# Editing a minibinder against a DUF1836 domain-containing protein

The target was a DUF1836 domain-containing protein from Bacilli.

Target sequence: MRLVDELFQIYRDRLTGDEEDLDIIALAVVENNSRQELLNIVKEMNDYELHYFISMYLTETLKEKFASHSGNIDYSHHSKYLH

Starting binder sequence: SSLSPEEVVSLVRALVANGEFIPAYIILKELLAHLSPDYRRIRREAEEILRYLRRELRRRIRRYRGERSQ

Predicted structure:
């Protein structure tokens, strides 16, 4: 993806690229681009990149929902894993 | 290229005061990556500011990712 190459060129000599740095770079992109510009990023993704993107979003979002639900209804979790 | 470490920290503090946490973080990380060991006082000050920025930015990142609990 062209954007990723561009971000790497901008930050390669300023940051070490640990997980925190990458989160901050991503935050900068999200906060400094309009809705339309962000949609254009998605539009430029190939099918593999798009599949990965959607999968990651669903995984992280569902993680939060299941964490909240598990805290409230513990018994349904145990039932789910019984043979 | 030309700002002393003290001038960089002053810039970072001004950015923080103005709520510009992302630019402050990037500049501060860049400073710490290249700062001579001889600047112990500046390094300690920069690390204190970085700790504050980390706390604020993690809160912001969690909001965008939907990780905020009650």
């Amino acid at each position: 993806m062209r954007l990723v190459d561009e971000l790497f060129q901008i930050y390669r000599d300023r940051l070490t690229g640990d997980e925190e740095d990458l989160d901050i770079i991503a935050l900068a992109v999200v906060e400094n681009n309009s809705r339309q510009e962000l949609l254009n990023i998605v539009k430029e993704m190939n099918d593999y990149e798009l599949h990965y993107f959607i999968s990651m979003y669903l995984t992280e979002t569902l993680k939060e929902k299941f964490a909240s639900h598990s805290g409230n209804i513990d018994y349904s979790h145990h039932s789910k894993y019984l043979h | 290229s030309s700002l002393s470490p003290e001038e960089v920290v002053s810039l970072v503090r001004a950015l923080v005061a103005n709520g510009e946490f992302i630019p402050a973080y990037i500049i501060l990380k860049e400073l710490l990556a290249h700062l001579s060991p001889d600047y112990r006082r500046i390094r300690r000050e920069a690390e204190e500011i970085l700790r504050y920025l980390r706390r604020e930015l993690r809160r912001r990142i969690r909001r965008y990712r939907g990780e905020r609990s009650q």

All structures and binding outcomes described here were computed predictions, not laboratory measurements.

## Trial 1: Glu30→Ser and Arg68→Glu

The binder edits Glu30→Ser and Arg68→Glu had essentially no effect on predicted binding. In the binder's second helix, Glu30 had formed a salt bridge with target Arg14. Serine gave up that charge pair but still lay against Arg14 and gained a backbone-to-backbone hydrogen bond with it, which may have compensated. Loop position 68 lost only a glancing contact with target Glu64. Neither edit was kept.

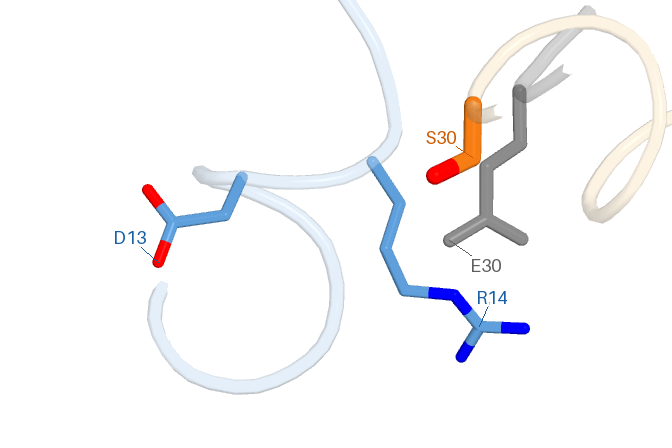
Glu30→Ser beside target Asp13 and Arg14, with the old side chain gray, the new one orange and target residues blue. These views use one predicted model apiece and draw its polar contacts as dashes; only those that persist from model to model count as bonds in the text.

## Trial 2: Tyr25→Ile and Ile61→Asn

Tyr25→Ile with Ile61→Asn was highly unfavorable for predicted binding. Tyr25, in the second helix, had hydrogen-bonded to target Glu20 and Asp21 and rested against Ile24. Ile61, in the third, had packed against target Asp23 and Leu27. The variant could not be placed reliably on the target. Isoleucine lacks tyrosine's ring and hydroxyl, and polar asparagine is a poor partner for leucine, so either edit could have been responsible. Both were discarded.

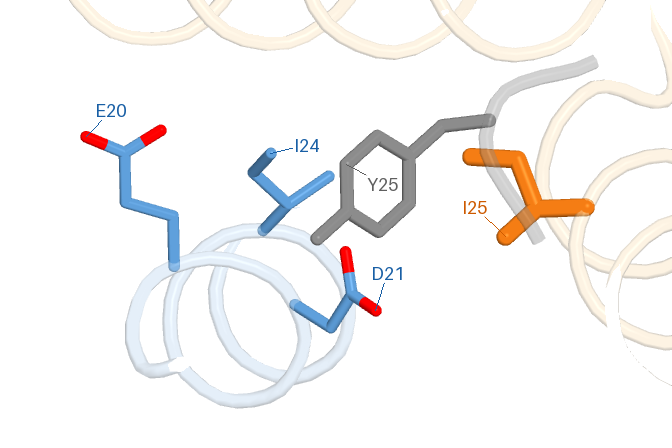
Tyr25→Ile with target Glu20, Asp21 and Ile24.

## Trial 3: Lys29→Leu, Arg60→Tyr and Ile61→Phe

Judged against the best design so far, the variant with Lys29→Leu, Arg60→Tyr and Ile61→Phe had a far looser predicted hold on the target. Binder Lys29 had formed salt bridges with target Asp18 and Asp21, and binder Arg60 with target Glu31. The edits removed both positive charges and put a bulky ring at position 61. No dependable model of the complex emerged, so lost charge pairing remained only a plausible cause. The starting design stood.

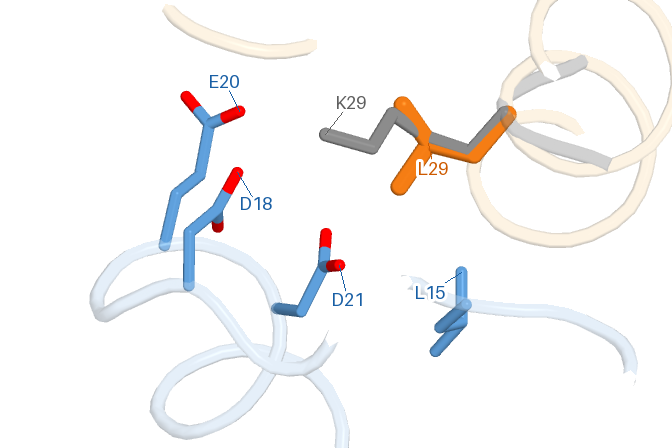
Lys29→Leu, overlaid on the earlier design's pose, with target Leu15, Asp18, Glu20 and Asp21.

## Trial 4: His34→Asn and Gly66→Asn

His34→Asn and Gly66→Asn seemed to leave predicted affinity about where it was. His34, in the second helix, had only brushed target Asp13, and asparagine made no lasting contact there. Loop position 66 grazed target Glu64 both before and after. There was apparently little to lose at either position in this design, and neither edit was retained.

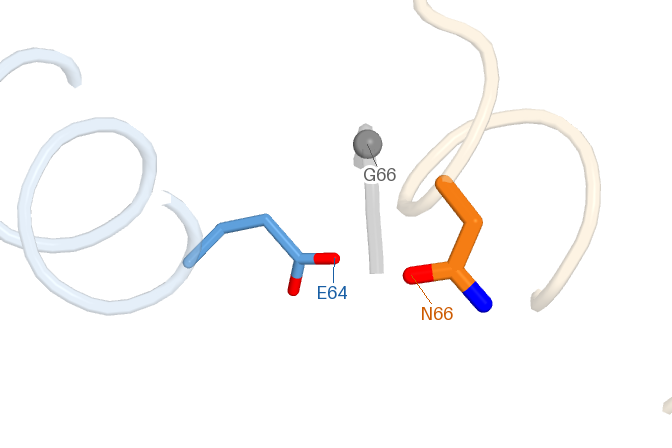
Gly66→Asn near target Glu64.

## Trial 5: Arg65→Glu and Ser69→Thr

Arg65→Glu and Ser69→Thr made no appreciable difference to computed binding. Reversing the charge at position 65, in the third helix, removed a salt bridge with target Asp23, while loop position 69 lost a faint contact with target Glu64. Binder Lys29 meanwhile gained a salt bridge with target Glu20. Either that offset the loss or the Arg65 bridge had contributed little. The edits were set aside.

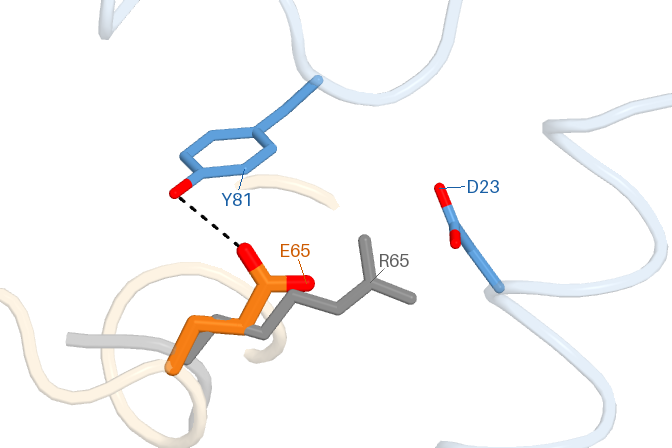
Arg65→Glu with target Asp23 and Tyr81.

## Trial 6: Ser4→Thr and Glu67→Leu

The loop edits Ser4→Thr and Glu67→Leu were roughly neutral for predicted binding. Position 4 had no stable contact with the target in either form. Leu67 packed against target Glu64, which the like-charged glutamate had scarcely reached. A contact made from a loop may be too mobile to add much, and the best design so far was unchanged.

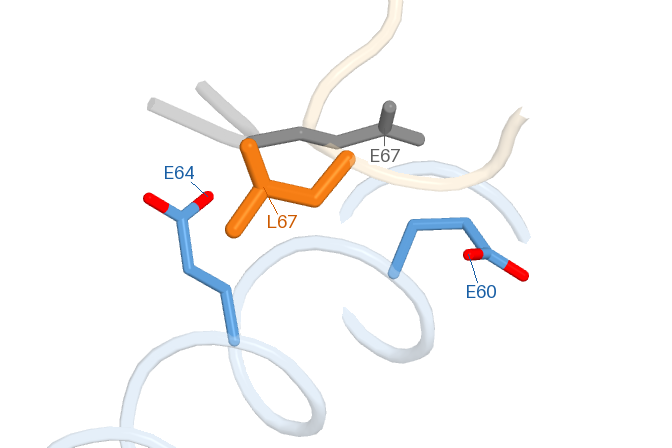
Glu67→Leu with target Glu60 and Glu64.

## Trial 7: Glu30→Asp and Ala33→Lys

Glu30→Asp and Ala33→Lys, both in the second helix, improved predicted binding. Aspartate, one carbon shorter than glutamate, preserved the packing and salt bridge with target Arg14, and the two residues' backbones now shared a hydrogen bond. Ala33 had made no consistent contact, whereas lysine lay against target Asp13, Leu15 and Thr16 and hydrogen-bonded to the backbone of target Arg12 and Leu15.

A target helix gives way to a loop here, and the exposed carbonyl oxygens at such a helix end generally suit lysine's positive tip. That probably helped, although neither edit was tested alone. Both were carried forward.

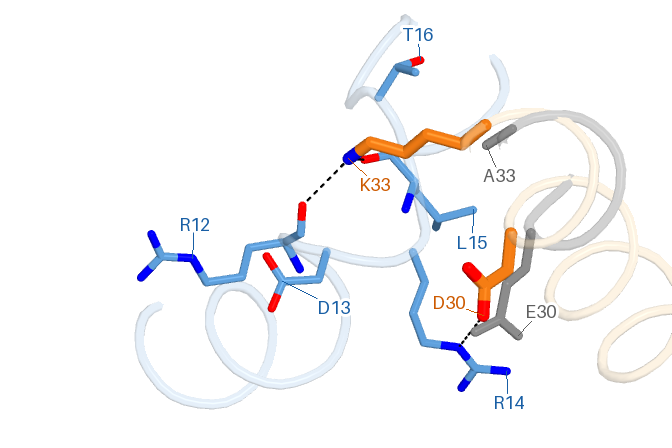
Ala33→Lys and Glu30→Asp with target Arg12 through Thr16.

## Trial 8: Ile26→Tyr, Lys29→Asn and Asp30→Gln

Compared with the best design so far, the variant carrying Ile26→Tyr, Lys29→Asn and Asp30→Gln had a much looser modelled grip. Binder Ile26 had packed against target Tyr11, where a larger ring might not fit. The other edits put neutral amides in place of the charges that had paired with target Asp18, Asp21 and Arg14. The variant's placement was too uncertain to test these explanations, and the edits were dropped.

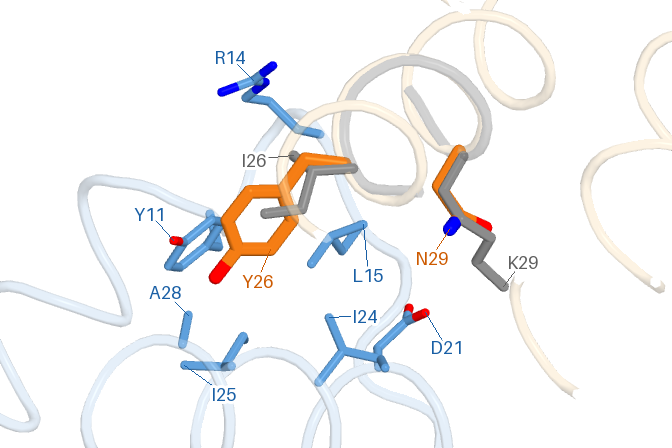
Ile26→Tyr and Lys29→Asn, overlaid on the earlier design's pose, with target residues including Tyr11, Arg14, Leu15 and Asp21.

## Trial 9: Tyr25→His and Lys29→Arg

Tyr25→His and Lys29→Arg appeared to leave predicted affinity far lower. Between them, the original residues had engaged target Asp18, Glu20 and Asp21, but the new ones gave no trustworthy arrangement of the complex. Histidine is still aromatic and arginine still positive, which suggested that this acidic patch depended on reach and shape at one or both positions. Neither edit was kept.

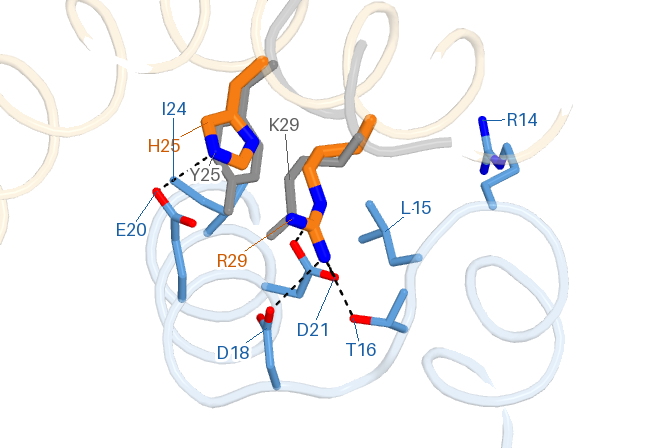
Lys29→Arg and Tyr25→His with target residues including Leu15, Asp18, Glu20, Asp21 and Ile24.

## Trial 10: Ile22→Leu and Lys33→Leu

Ile22→Leu and Lys33→Leu weakened predicted binding. In the second helix, Leu22 retained isoleucine's contacts with target Leu27 and Ala28 and also reached Ile24 and Glu31. Leu33, whose side chain cannot donate hydrogen bonds, lost lysine's bonds to the target backbone and simply leaned on target Arg14. Binder Asp30 also lost its backbone bond to that arginine. These polar losses probably outweighed any benefit from broader packing, and the pair was rejected.

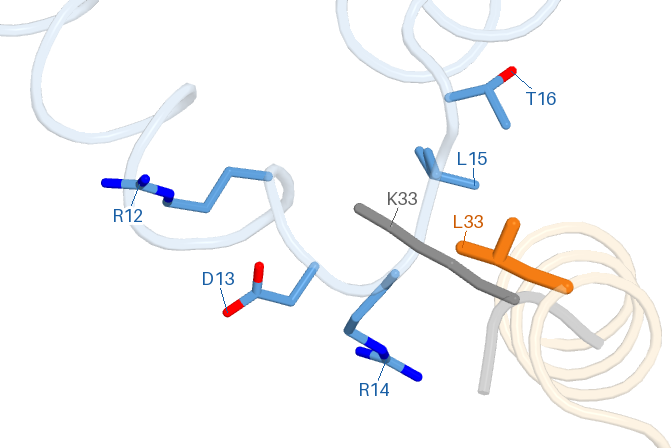
Lys33→Leu with target Arg12 through Thr16.

## Trial 11: Lys29→Val and Arg68→His

Lys29→Val with Arg68→His was strongly unfavorable for computed binding. Valine still touched target Leu15 but could not form the salt bridges with Asp18 and Asp21, and binder Tyr25 lost its hydrogen bond and packing with target Glu20. Position 68 only skimmed target Glu64 in either form, so the loss of Lys29 was the likelier cause. Nonpolar contact alone seemed unable to replace its long, charged side chain. Both edits were discarded.

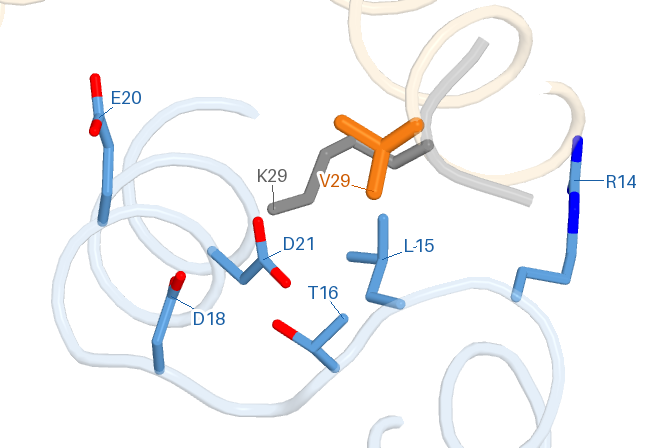
Lys29→Val with target residues including Leu15, Asp18, Glu20 and Asp21.

## Trial 12: Val12→Ala and Tyr64→Val

Relative to the best design so far, Val12→Ala and Tyr64→Val gave a firmer predicted hold. Position 12, in the first helix, had no regular target contact before or after. In the third helix, Tyr64 had lain against target Leu27, Val30 and Glu31, while the smaller valine settled against target Ala26 and Leu27. Binder Tyr25 also gained a hydrogen bond to the backbone of target Asp21. A compact side chain on this nonpolar patch may have let the binder seat better, though an indirect effect of Ala12 remained possible. Both edits were carried forward.

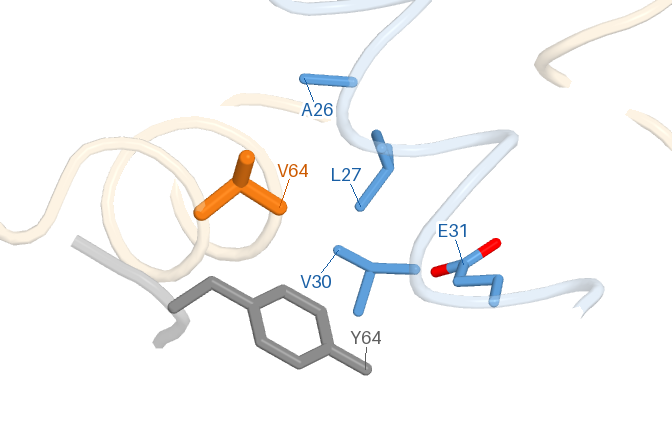
Tyr64→Val with target Ala26, Leu27, Val30 and Glu31.

## Trial 13: Ser2→Asn, Ile27→Thr and Arg51→Asp

Ser2→Asn, Ile27→Thr and Arg51→Asp left predicted affinity higher. Loop position 2 and third-helix position 51 made no persistent target contact in either form, and second-helix position 27 continued merely to graze target Arg14. The neighboring binder Ile26 gained packing against that arginine, hinting at a small adjustment in fit, but the edited residues' own contacts did not explain the result. All three edits were carried forward.

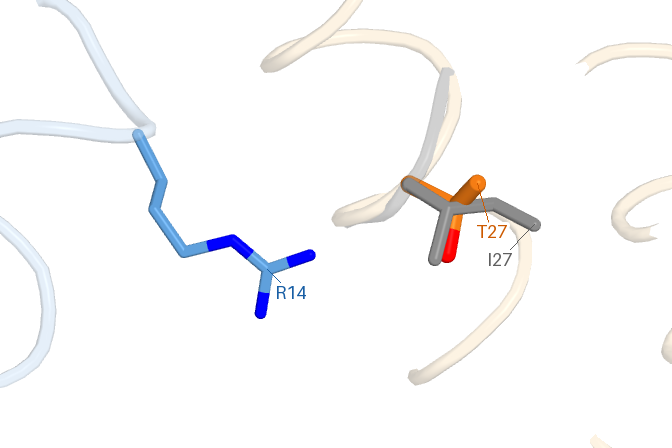
Ile27→Thr near target Arg14.

## Trial 14: Ile42→Val and Ile49→Val

Ile42→Val and Ile49→Val had no real effect on modelled binding. Each trimmed one carbon from a third-helix side chain that did not engage the target before or after. The binder seemed to tolerate these conservative changes, but they were not adopted.

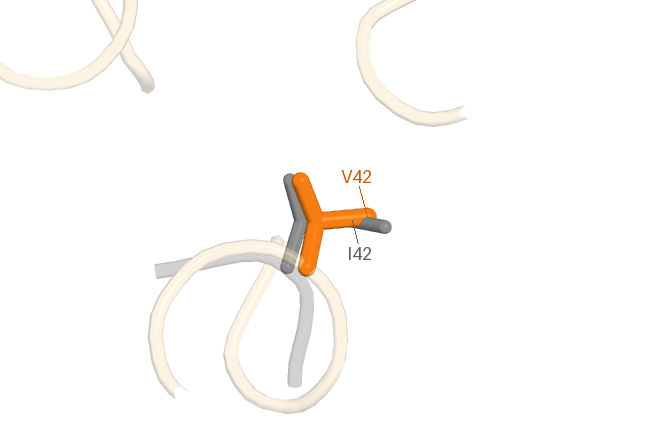
Ile42→Val, with no target residue near enough to be drawn.

## Trial 15: His34→Asn and Leu57→Gly

His34→Asn with Leu57→Gly was very unfavorable for predicted binding. By now His34 hydrogen-bonded to the backbone of target Asp13, and asparagine did not. Binder Lys33 picked up a bond to that backbone but lost its bond to target Arg12 and its packing against Asp13 and Leu15. Binder Leu57 had only brushed target Ile24 and Leu27, and glycine still brushed the latter, but glycine's flexibility may have destabilized the third helix.

His34→Asn had seemed harmless in trial 4, yet that design lacked both Lys33 and the His34 hydrogen bond, so glycine could not be assigned all the blame. Neither edit was kept.

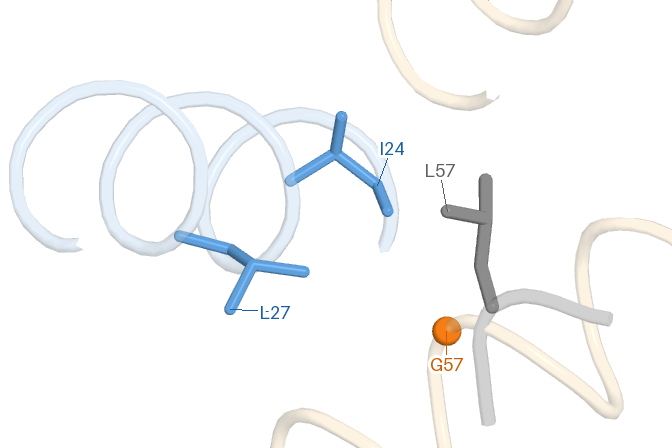
Leu57→Gly with target Ile24 and Leu27.

## Trial 16: Ile22→Ala and Gln70→His

Against the best design so far, the variant with Ile22→Ala and Gln70→His had a looser computed hold. Ile22 had packed against target Leu27 and Ala28, whereas alanine hardly reached target Ile24 and Ala28, and binder Ile26 lost its packing with target Arg14. At the binder's tail, His70 gained packing and a hydrogen bond with target Glu64, apparently too little to repay the lost nonpolar contact. The edits were dropped.

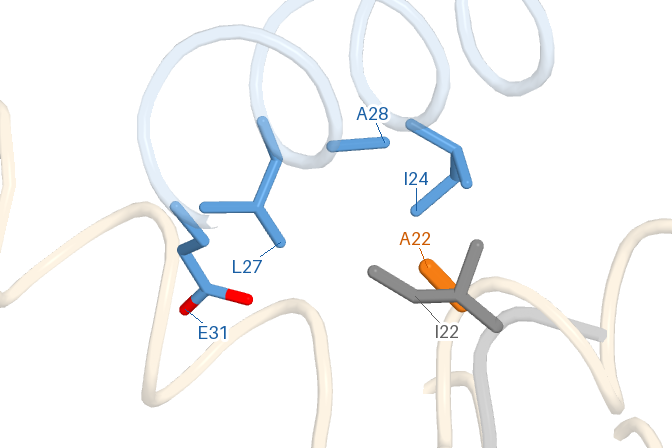
Ile22→Ala with target Ile24, Leu27, Ala28 and Glu31.

## The final design

The best design overall came from trial 13 and was predicted to bind far better than the start, with a confidently modelled interface. It carried Ser2→Asn, Val12→Ala, Ile27→Thr, Glu30→Asp, Ala33→Lys, Arg51→Asp and Tyr64→Val.

Final binder sequence: SNLSPEEVVSLARALVANGEFIPAYITLKDLLKHLSPDYRRIRREAEEILDYLRRELRRRIRRVRGERSQ

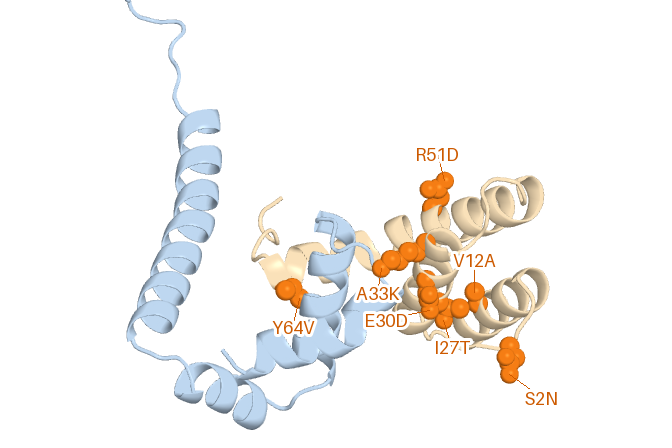
The whole final complex, with the target pale blue, the binder pale orange and side chains that differ from the start as orange spheres.

## What this target wants from a binder

Because edits always came in groups, the preferences at individual positions were inferred. The predictions favored an interface led by the binder's second helix. Tyr25 and Lys29 offered a hydroxyl-bearing ring and a long positive side chain to the target's acidic patch of Asp18, Glu20 and Asp21, and every variant that changed either fared far worse. Acidic Asp30 paired with target Arg14, while Lys33 and His34 hydrogen-bonded to the nearby target backbone. Ile22 and Ile26 supplied medium-sized nonpolar side chains against target Leu27, Ala28 and Tyr11.

On the binder's third helix, the favored design placed compact Val64 against target Leu27 and Val30, and Ile61 against target Asp23. Binder Arg54, Arg60 and Arg65 paired with target Glu20, Glu31 and Asp23 respectively, although the last pair appeared dispensable.

The predictions argued against replacing binder Tyr25 or Lys29 even with similar residues, putting a nonpolar residue at position 33, shrinking Ile22, or placing glycine at helical position 57. Variants with a polar or aromatic residue at position 61 also fared badly, and added contacts between the binder's tail and target Glu64 brought no evident gain.